# A nanobody against a plasmid stabilization protein

The target, a plasmid stabilization protein from Geobacteraceae: MNIRFLEPAQNELDDAFDWYEMEQSGLGHRFLAEIQSALKRITVFPDSCSVIAPGLRRCMTRKFPYILVYGVERDTVIVVAVAHMHRRPRYWQGR

The starting nanobody: QVQLQESGGGLVQAGGSLRLSCAASGTTISSKSMGWYRQAPGKQREWVAGISSGGGTYYADFVKGRFTISRDNAKNTVFLQMNSLKPEDTAVYYCNRRANLPLNYDAPWGKGTQVTVSS

Structure prediction before any mutation:
């Protein structure tokens, strides 16, 4: 399966990476590795994560307080949000 | 197709300054998180500085206080002002998106721009 990020989701990923690298050198790369691991699970088992709205699911990262909100169109995983768990629920609606 | 072109490198004496530019084509980088990286011979590419989509700036400890990252949204360009250069700063400098994931994508690495600092 292919993976595509909506622009706001890509920006959230970039900002989280920068924030973790500010906290500790190398921590942002560990965060990216965790996002990569979650995306691999999604591409193998696209229906295994919780449904949160029609056509949208969320997958929790294991080691970081982040959620991937995604949908599947044809053979493509579309990442709608890379959200910190403490953000307002559903702040990504309308994307 | 997305292309990134670095420029502004050159030969400079220790203590000198250079301003690097990163121009993008095939994509808009003005609203994206971007970074500068460098690679010295025989070493891995390492992160130098970043600028977030919201304009926040971030620096590796080894350049803090000497380098400044900025962007010009109208020109779709990111800059790295390098002051108080040291011979240890000698490397090829590259720009790219910050959170580049191996799976997907996006902007390929450019050819970079050589910075050489002589003592």
């Amino acid at each position: 399966m292919n993976i595509r990020f909506l622009e706001p989701a890509q920006n959230e990923l970039d900002d989280a990476f920068d924030w973790y690298e500010m906290e500790q050198s190398g921590l942002g790369h560990r965060f990216l590795a965790e996002i990569q691991s979650a995306l691999k699970r999604i591409t193998v088992f696209p229906d295994s994560c919780s449904v949160i709205a029609p056509g949208l699911r969320r997958c929790m990262t294991r080691k970081f307080p982040y959620i991937l909100v995604y949908g599947v169109e044809r053979d493509t995983v579309i990442v709608v949000a890379v959200a910190h768990m403490h953000r307002r629920p559903r702040y990504w609606q309308g994307r | 197709q997305v292309q990134l072109q670095e420029s502004g490198g050159g030969l400079v004496q220790a203590g000198g300054s250079l301003r690097l530019s990163c121009a993008a084509s095939g994509t808009t980088i003005s609203s994206k998180s971007m970074g500068w990286y460098r690679q010295a011979p025989g070493k891995q590419r390492e992160w130098v500085a970043g600028i977030s989509s919201g304009g926040g700036t971030y620096y590796a400890d080894f350049v803090k206080g000497r380098f400044t990252i900025s962007r010009d949204n109208a020109k779709n360009t990111v800059f790295l002002q390098m002051n108080s250069l040291k011979p240890e700063d000698t490397a090829v400098y590259y720009c790219n998106r910050r959170a580049n994931l191996p799976l997907n994508y996006d902007a390929p690495w450019g050819k970079g721009t050589q910075v050489t600092v002589s003592s």

The site includes the target's N-terminal strand (N2 to F5) and two helical stretches, E7 to D18 and H29 to T43. Residues are numbered sequentially along each chain, without antibody conventions. Every structure and binding outcome here is computed, not measured.

Each variant is compared with the parent, the best design so far. Substitutions are always in the binder. The starting design has no reliable bound pose.

## CDR2 and the CDR3 loop

The first variant is S52D in CDR2, where the serine has no assignable contacts. It is computed to be unfavorable. The pose remains uncertain, so contacts cannot explain the result, and the starting design stays the parent.

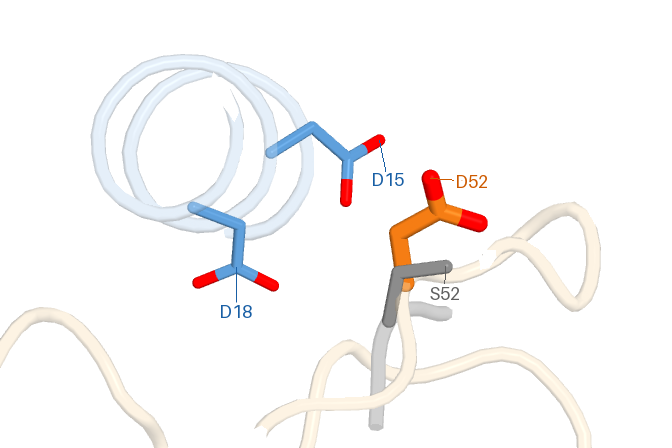
S52D near target D15 and D18, with the old side chain in gray, the new in orange and target residues in blue. Dashes in these pictures mark polar contacts in a single prediction; the description keeps to bonds found in a majority of the models.

Next come S53R and Y58H in CDR2 with P102E in CDR3, again without known partners. The result is a large predicted gain, and this variant becomes the parent. A defined pose appears: R53 hydrogen-bonds to target N11, lies against D14 and forms a salt bridge with D15. E102 pairs with target K40 and makes a backbone hydrogen bond to Q36, while H58 only grazes M22. Complementary charges plausibly help, although no single substitution can be credited.

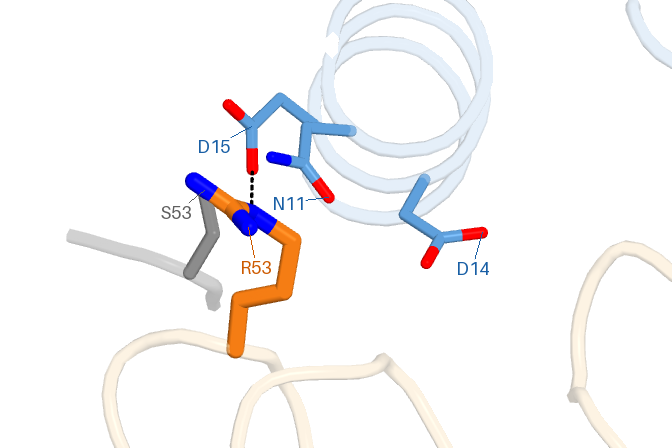
S53R beside target N11, D14 and D15.

## CDR3 and the N-terminal strand

R97N, L103F and D106T alter CDR3 together. In the parent, R97 hydrogen-bonds to the backbone of target Q10 and pairs with D14, L103 bonds backbone to backbone with I3, and D106 pairs with R4. The combination is predicted to weaken binding. Both salt bridges disappear, and F103 touches target I3 and L39 without the backbone bond. Any of these losses could be responsible.

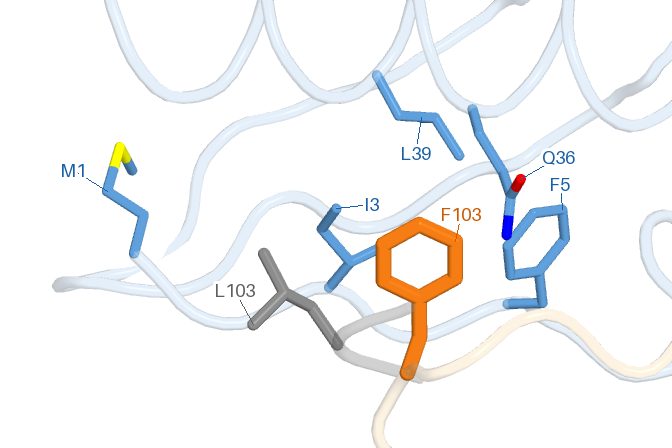
L103F among target I3, F5, Q36 and L39.

N104D changes a CDR3 residue resting on target F5. It is expected to enhance affinity and is carried forward. The aspartate rests on the same ring, so the contacts leave the gain unexplained.

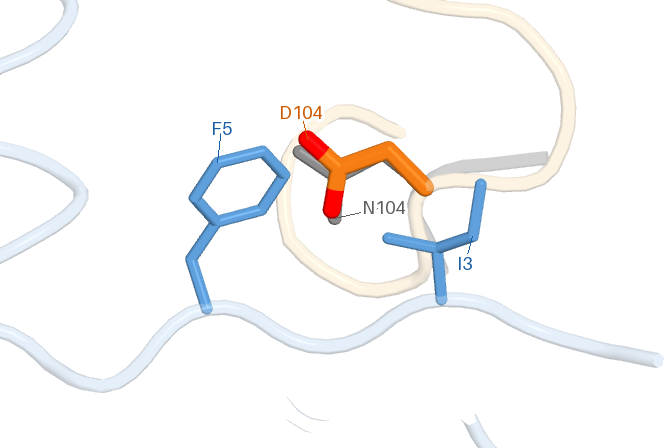
N104D beside target I3 and F5.

## The helical face

In CDR1, S33 lies against target D14, makes a backbone hydrogen bond to it and also bonds to D18. S33H is computed to be strongly unfavorable. Histidine hydrogen-bonds to target D15 and D18, but the backbone bond goes, as does binder R53's packing on D14 and D15. The ring probably needs more room than this spot offers.

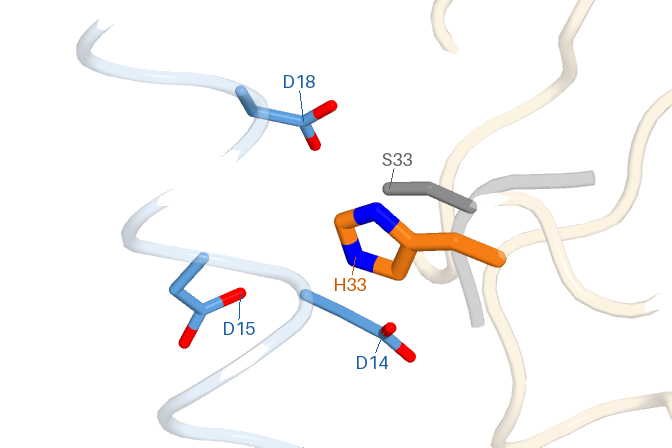
S33H facing target D14, D15 and D18.

N100L replaces a CDR3 residue that only brushes target L32. A predicted loss follows. Leucine reaches target L13, D14, F17 and L32, but the binder shifts and its S33 loses the bonds to D14 and D18. The added hydrophobic contact, even with new bonds from binder R97 and R98, apparently does not repay that displacement.

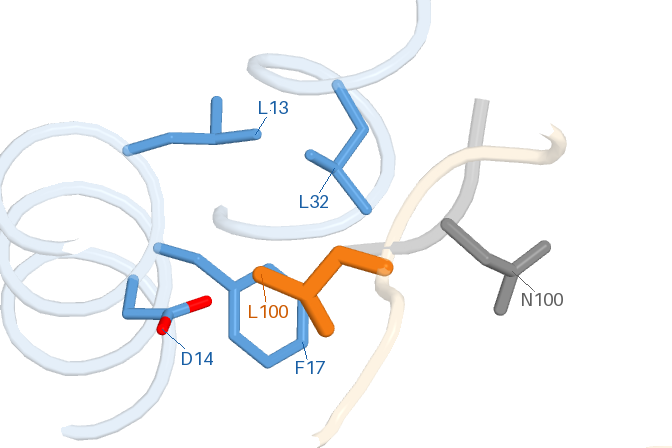
N100L among target L13, D14, F17 and L32.

S52G removes a CDR2 side chain that makes slight contact with target D18. This is expected to reduce affinity. The slight contact persists, while binder R97 loses its bond to the Q10 backbone. Glycine may loosen the loop, but the contacts give no clear cause.

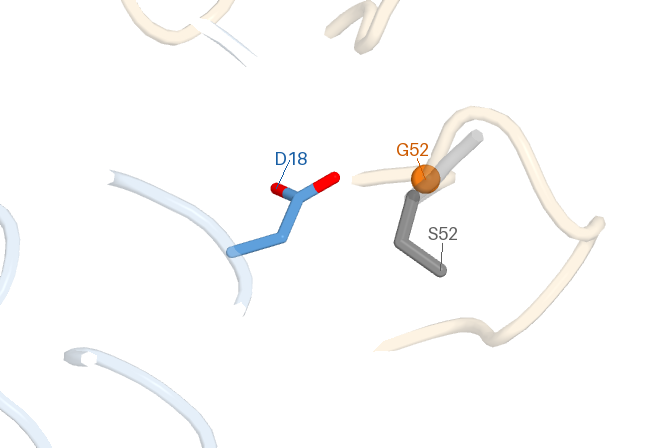
S52G near target D18.

The next variant combines R53K, L101D and D104E. Binder R53 engages target N11, D14 and D15; L101 sits among F5, L32, I35 and Q36; and D104 touches F5. Together the substitutions are predicted to weaken binding greatly, and no reliable pose remains. Placing a carboxylate in L101's largely hydrophobic surroundings is a plausible cause, though it is not tested alone.

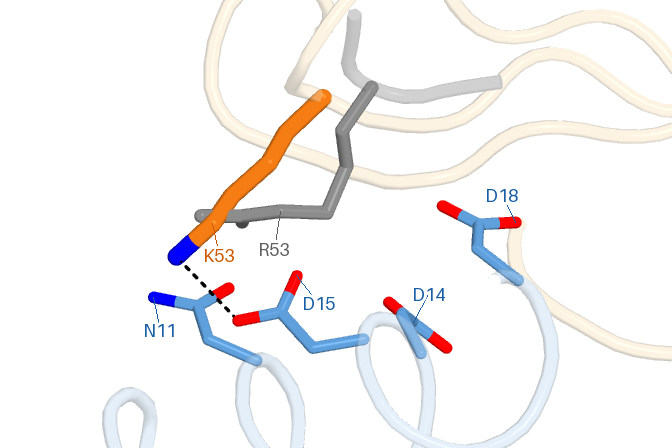
R53K with target N11, D14, D15 and D18.

K32L, R53L and L101I revisit two of those positions and add CDR1's K32, which pairs with target E7 and touches Q10. The set is computed to be unfavorable. Neither new leucine holds a steady contact, whereas I101 packs against target F5, L13, L32, Q36 and L39. Giving up two salt bridges to the acidic helix probably outweighs any packing benefit.

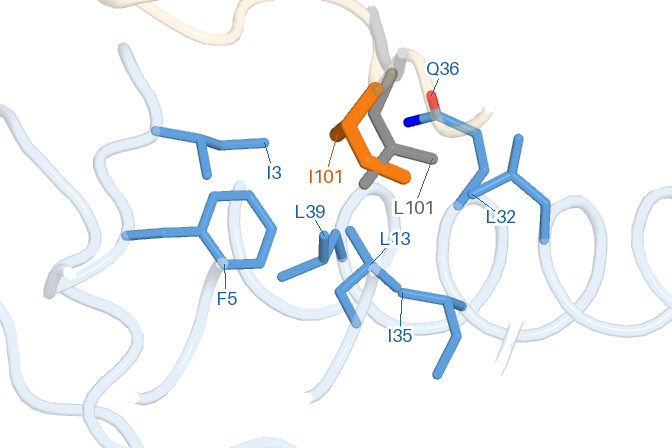
L101I among target F5, L13, L32, Q36 and L39.

S33K, S52Y and A99M enlarge a residue in each CDR. Binder S33 bonds to target D14 and D18, S52 grazes D18, and A99 nestles against L13 and L32. The predicted loss is large, and the pose becomes uncertain. Crowding is a reasonable explanation, but it cannot be assigned to one position.

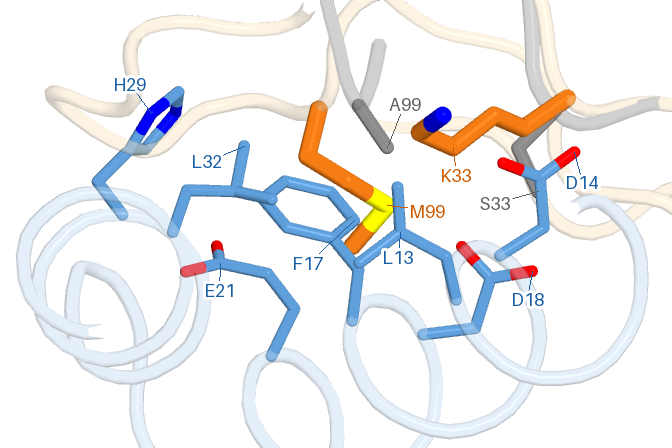
A99M and S33K, laid onto the parent's pose, near target L13, D14, F17, D18 and L32.

S33A removes the hydroxyl from the serine that contacts target D14 and D18. It is predicted to strengthen binding greatly, and this variant becomes the parent. The D18 bond goes, but the backbone bond to D14 stays. Binder W47, in the framework, now meets target H29, and H58 meets F17. Considered alongside histidine and lysine, alanine suggests that a close fit matters more here than side-chain hydrogen bonding.

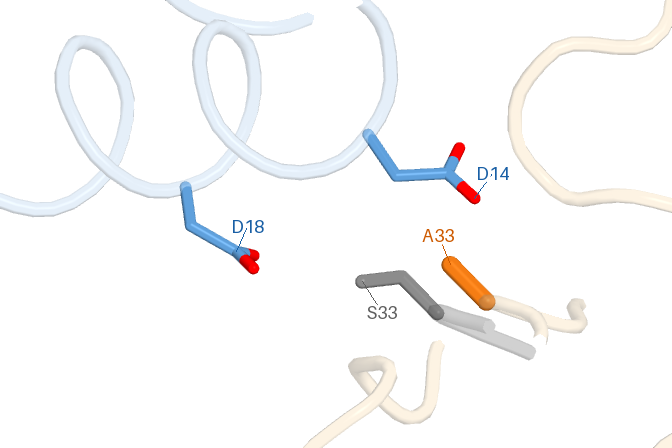
S33A beside target D14 and D18.

## Across the CDR2 and CDR3 contacts

G56Y adds a ring at a CDR2 position with no steady partner. Predicted binding is essentially unchanged, and the parent is retained. Binder K32 gains a hydrogen bond to target Q10, but the tyrosine itself finds no lasting contact, probably because it lies outside the interface.

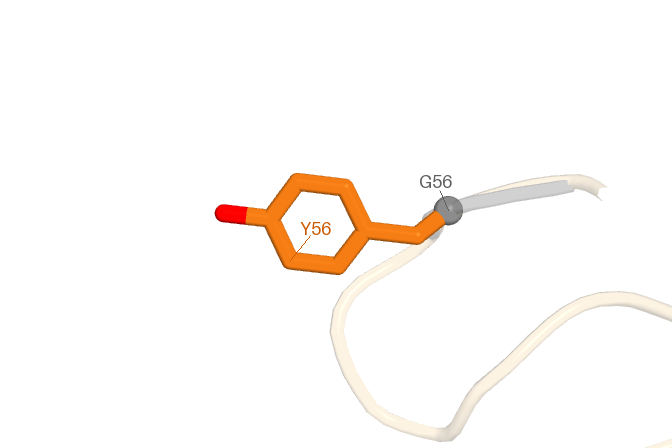
G56Y, with no target residue close enough to be drawn.

L103V shortens the CDR3 leucine that packs on target I3 and bonds to its backbone. Affinity is expected to fall sharply. Valine touches target I3, L39 and K40 but, like phenylalanine earlier, lacks the backbone bond. Leucine's shape may be what lets the two backbones align.

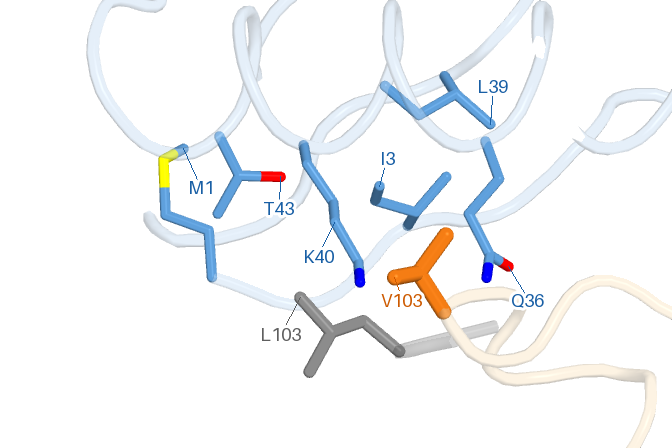
L103V among target I3, Q36, L39 and K40.

A99L enlarges the CDR3 alanine lying against target L13 and L32. It is computed to be highly unfavorable. Leucine adds contacts with target D14 and F17 and a backbone bond to Q10, yet binder A33 loses its bond to D14 and R97 its bond to Q10. As the methionine variant also suggests, bulk here probably pushes neighboring contacts apart.

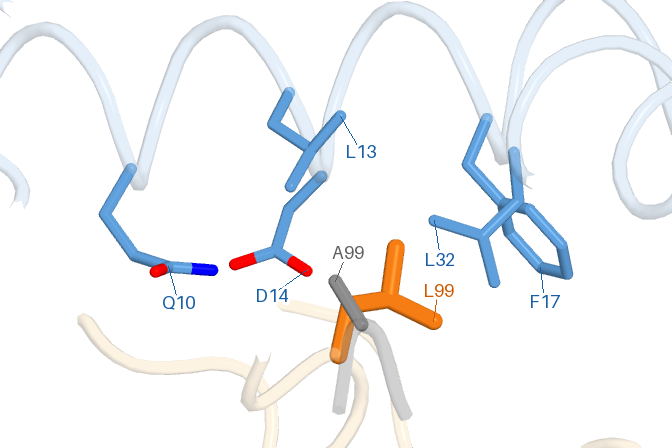
A99L among target Q10, L13, D14, F17 and L32.

R53G removes the CDR2 arginine that lies along target N11 and D14 and pairs with D15. This brings a large predicted loss. Glycine scarcely reaches D14, and the binder shifts, its W47 moving from target H29 to E21 and its H58 from F17 to D18. The arginine appears to anchor the pose, consistent with the lysine and leucine variants.

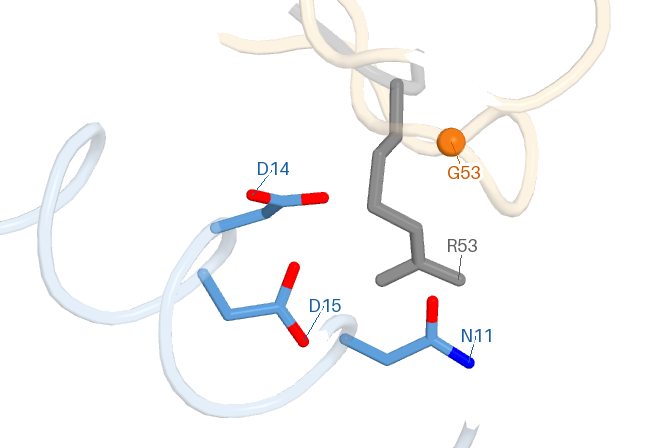
R53G beside target N11, D14 and D15.

S31N, S52G and G56Y alter the interface's edge. Binder S31 lightly touches target E7 and N11, S52 grazes D18, and G56 has no steady partner. The combination is predicted to weaken binding. N31 and G52 keep the same faint contacts and Y56 now packs on target E21 and M22, but binder D104 leaves F5. S52G, computed to be unfavorable alone, may account for the result.

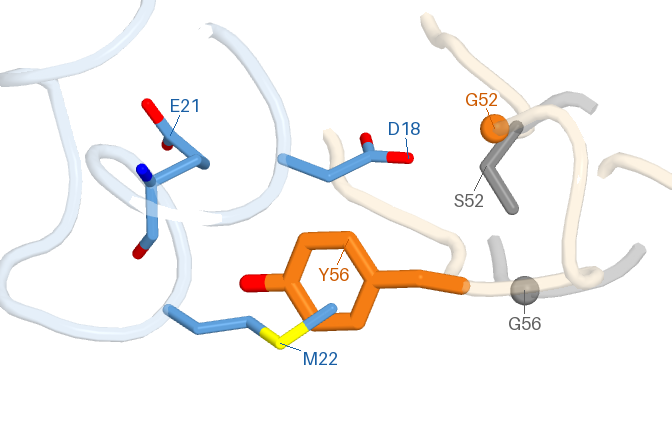
G56Y and S52G near target D18, E21 and M22.

## The whole interface

The best design carries S33A, S53R, Y58H, P102E and N104D. It has a confidently modelled interface and a large predicted gain over the start.

Its sequence: QVQLQESGGGLVQAGGSLRLSCAASGTTISSKAMGWYRQAPGKQREWVAGISRGGGTHYADFVKGRFTISRDNAKNTVFLQMNSLKPEDTAVYYCNRRANLELDYDAPWGKGTQVTVSS

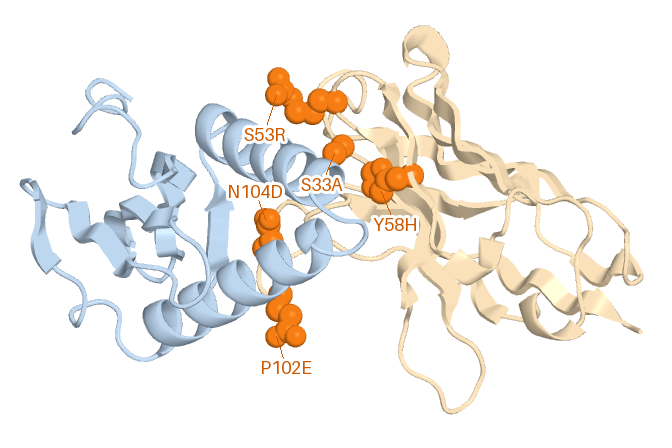
The final complex, with the target in pale blue, the binder in pale orange and side chains that differ from the start as orange spheres.

The predictions favor a binder that meets the acidic helix with arginines: R53 for target D15, R97 for D14 and R98 for D18. The target's basic residues take carboxylates, with binder E102 on K40 and D106 on R4. Of these pairings, only R53 is tested by a single substitution.

Along the target's strand, the models favor leucine at binder position 103 and aspartate at 104, with L103 and Y105 bonding backbone to backbone with I3. Binder L101 supplies a hydrophobic side chain against target F5, while W47 and H58 cover H29 and F17.

Where the binder approaches target L13 and D14, the predictions favor small side chains, namely alanine at 33 and 99. They argue against bulk at those positions, leucine at 100, glycine at 52 or 53, and valine at 103. Extra contacts are not expected to help when they cost the backbone bonds to target D14 or I3.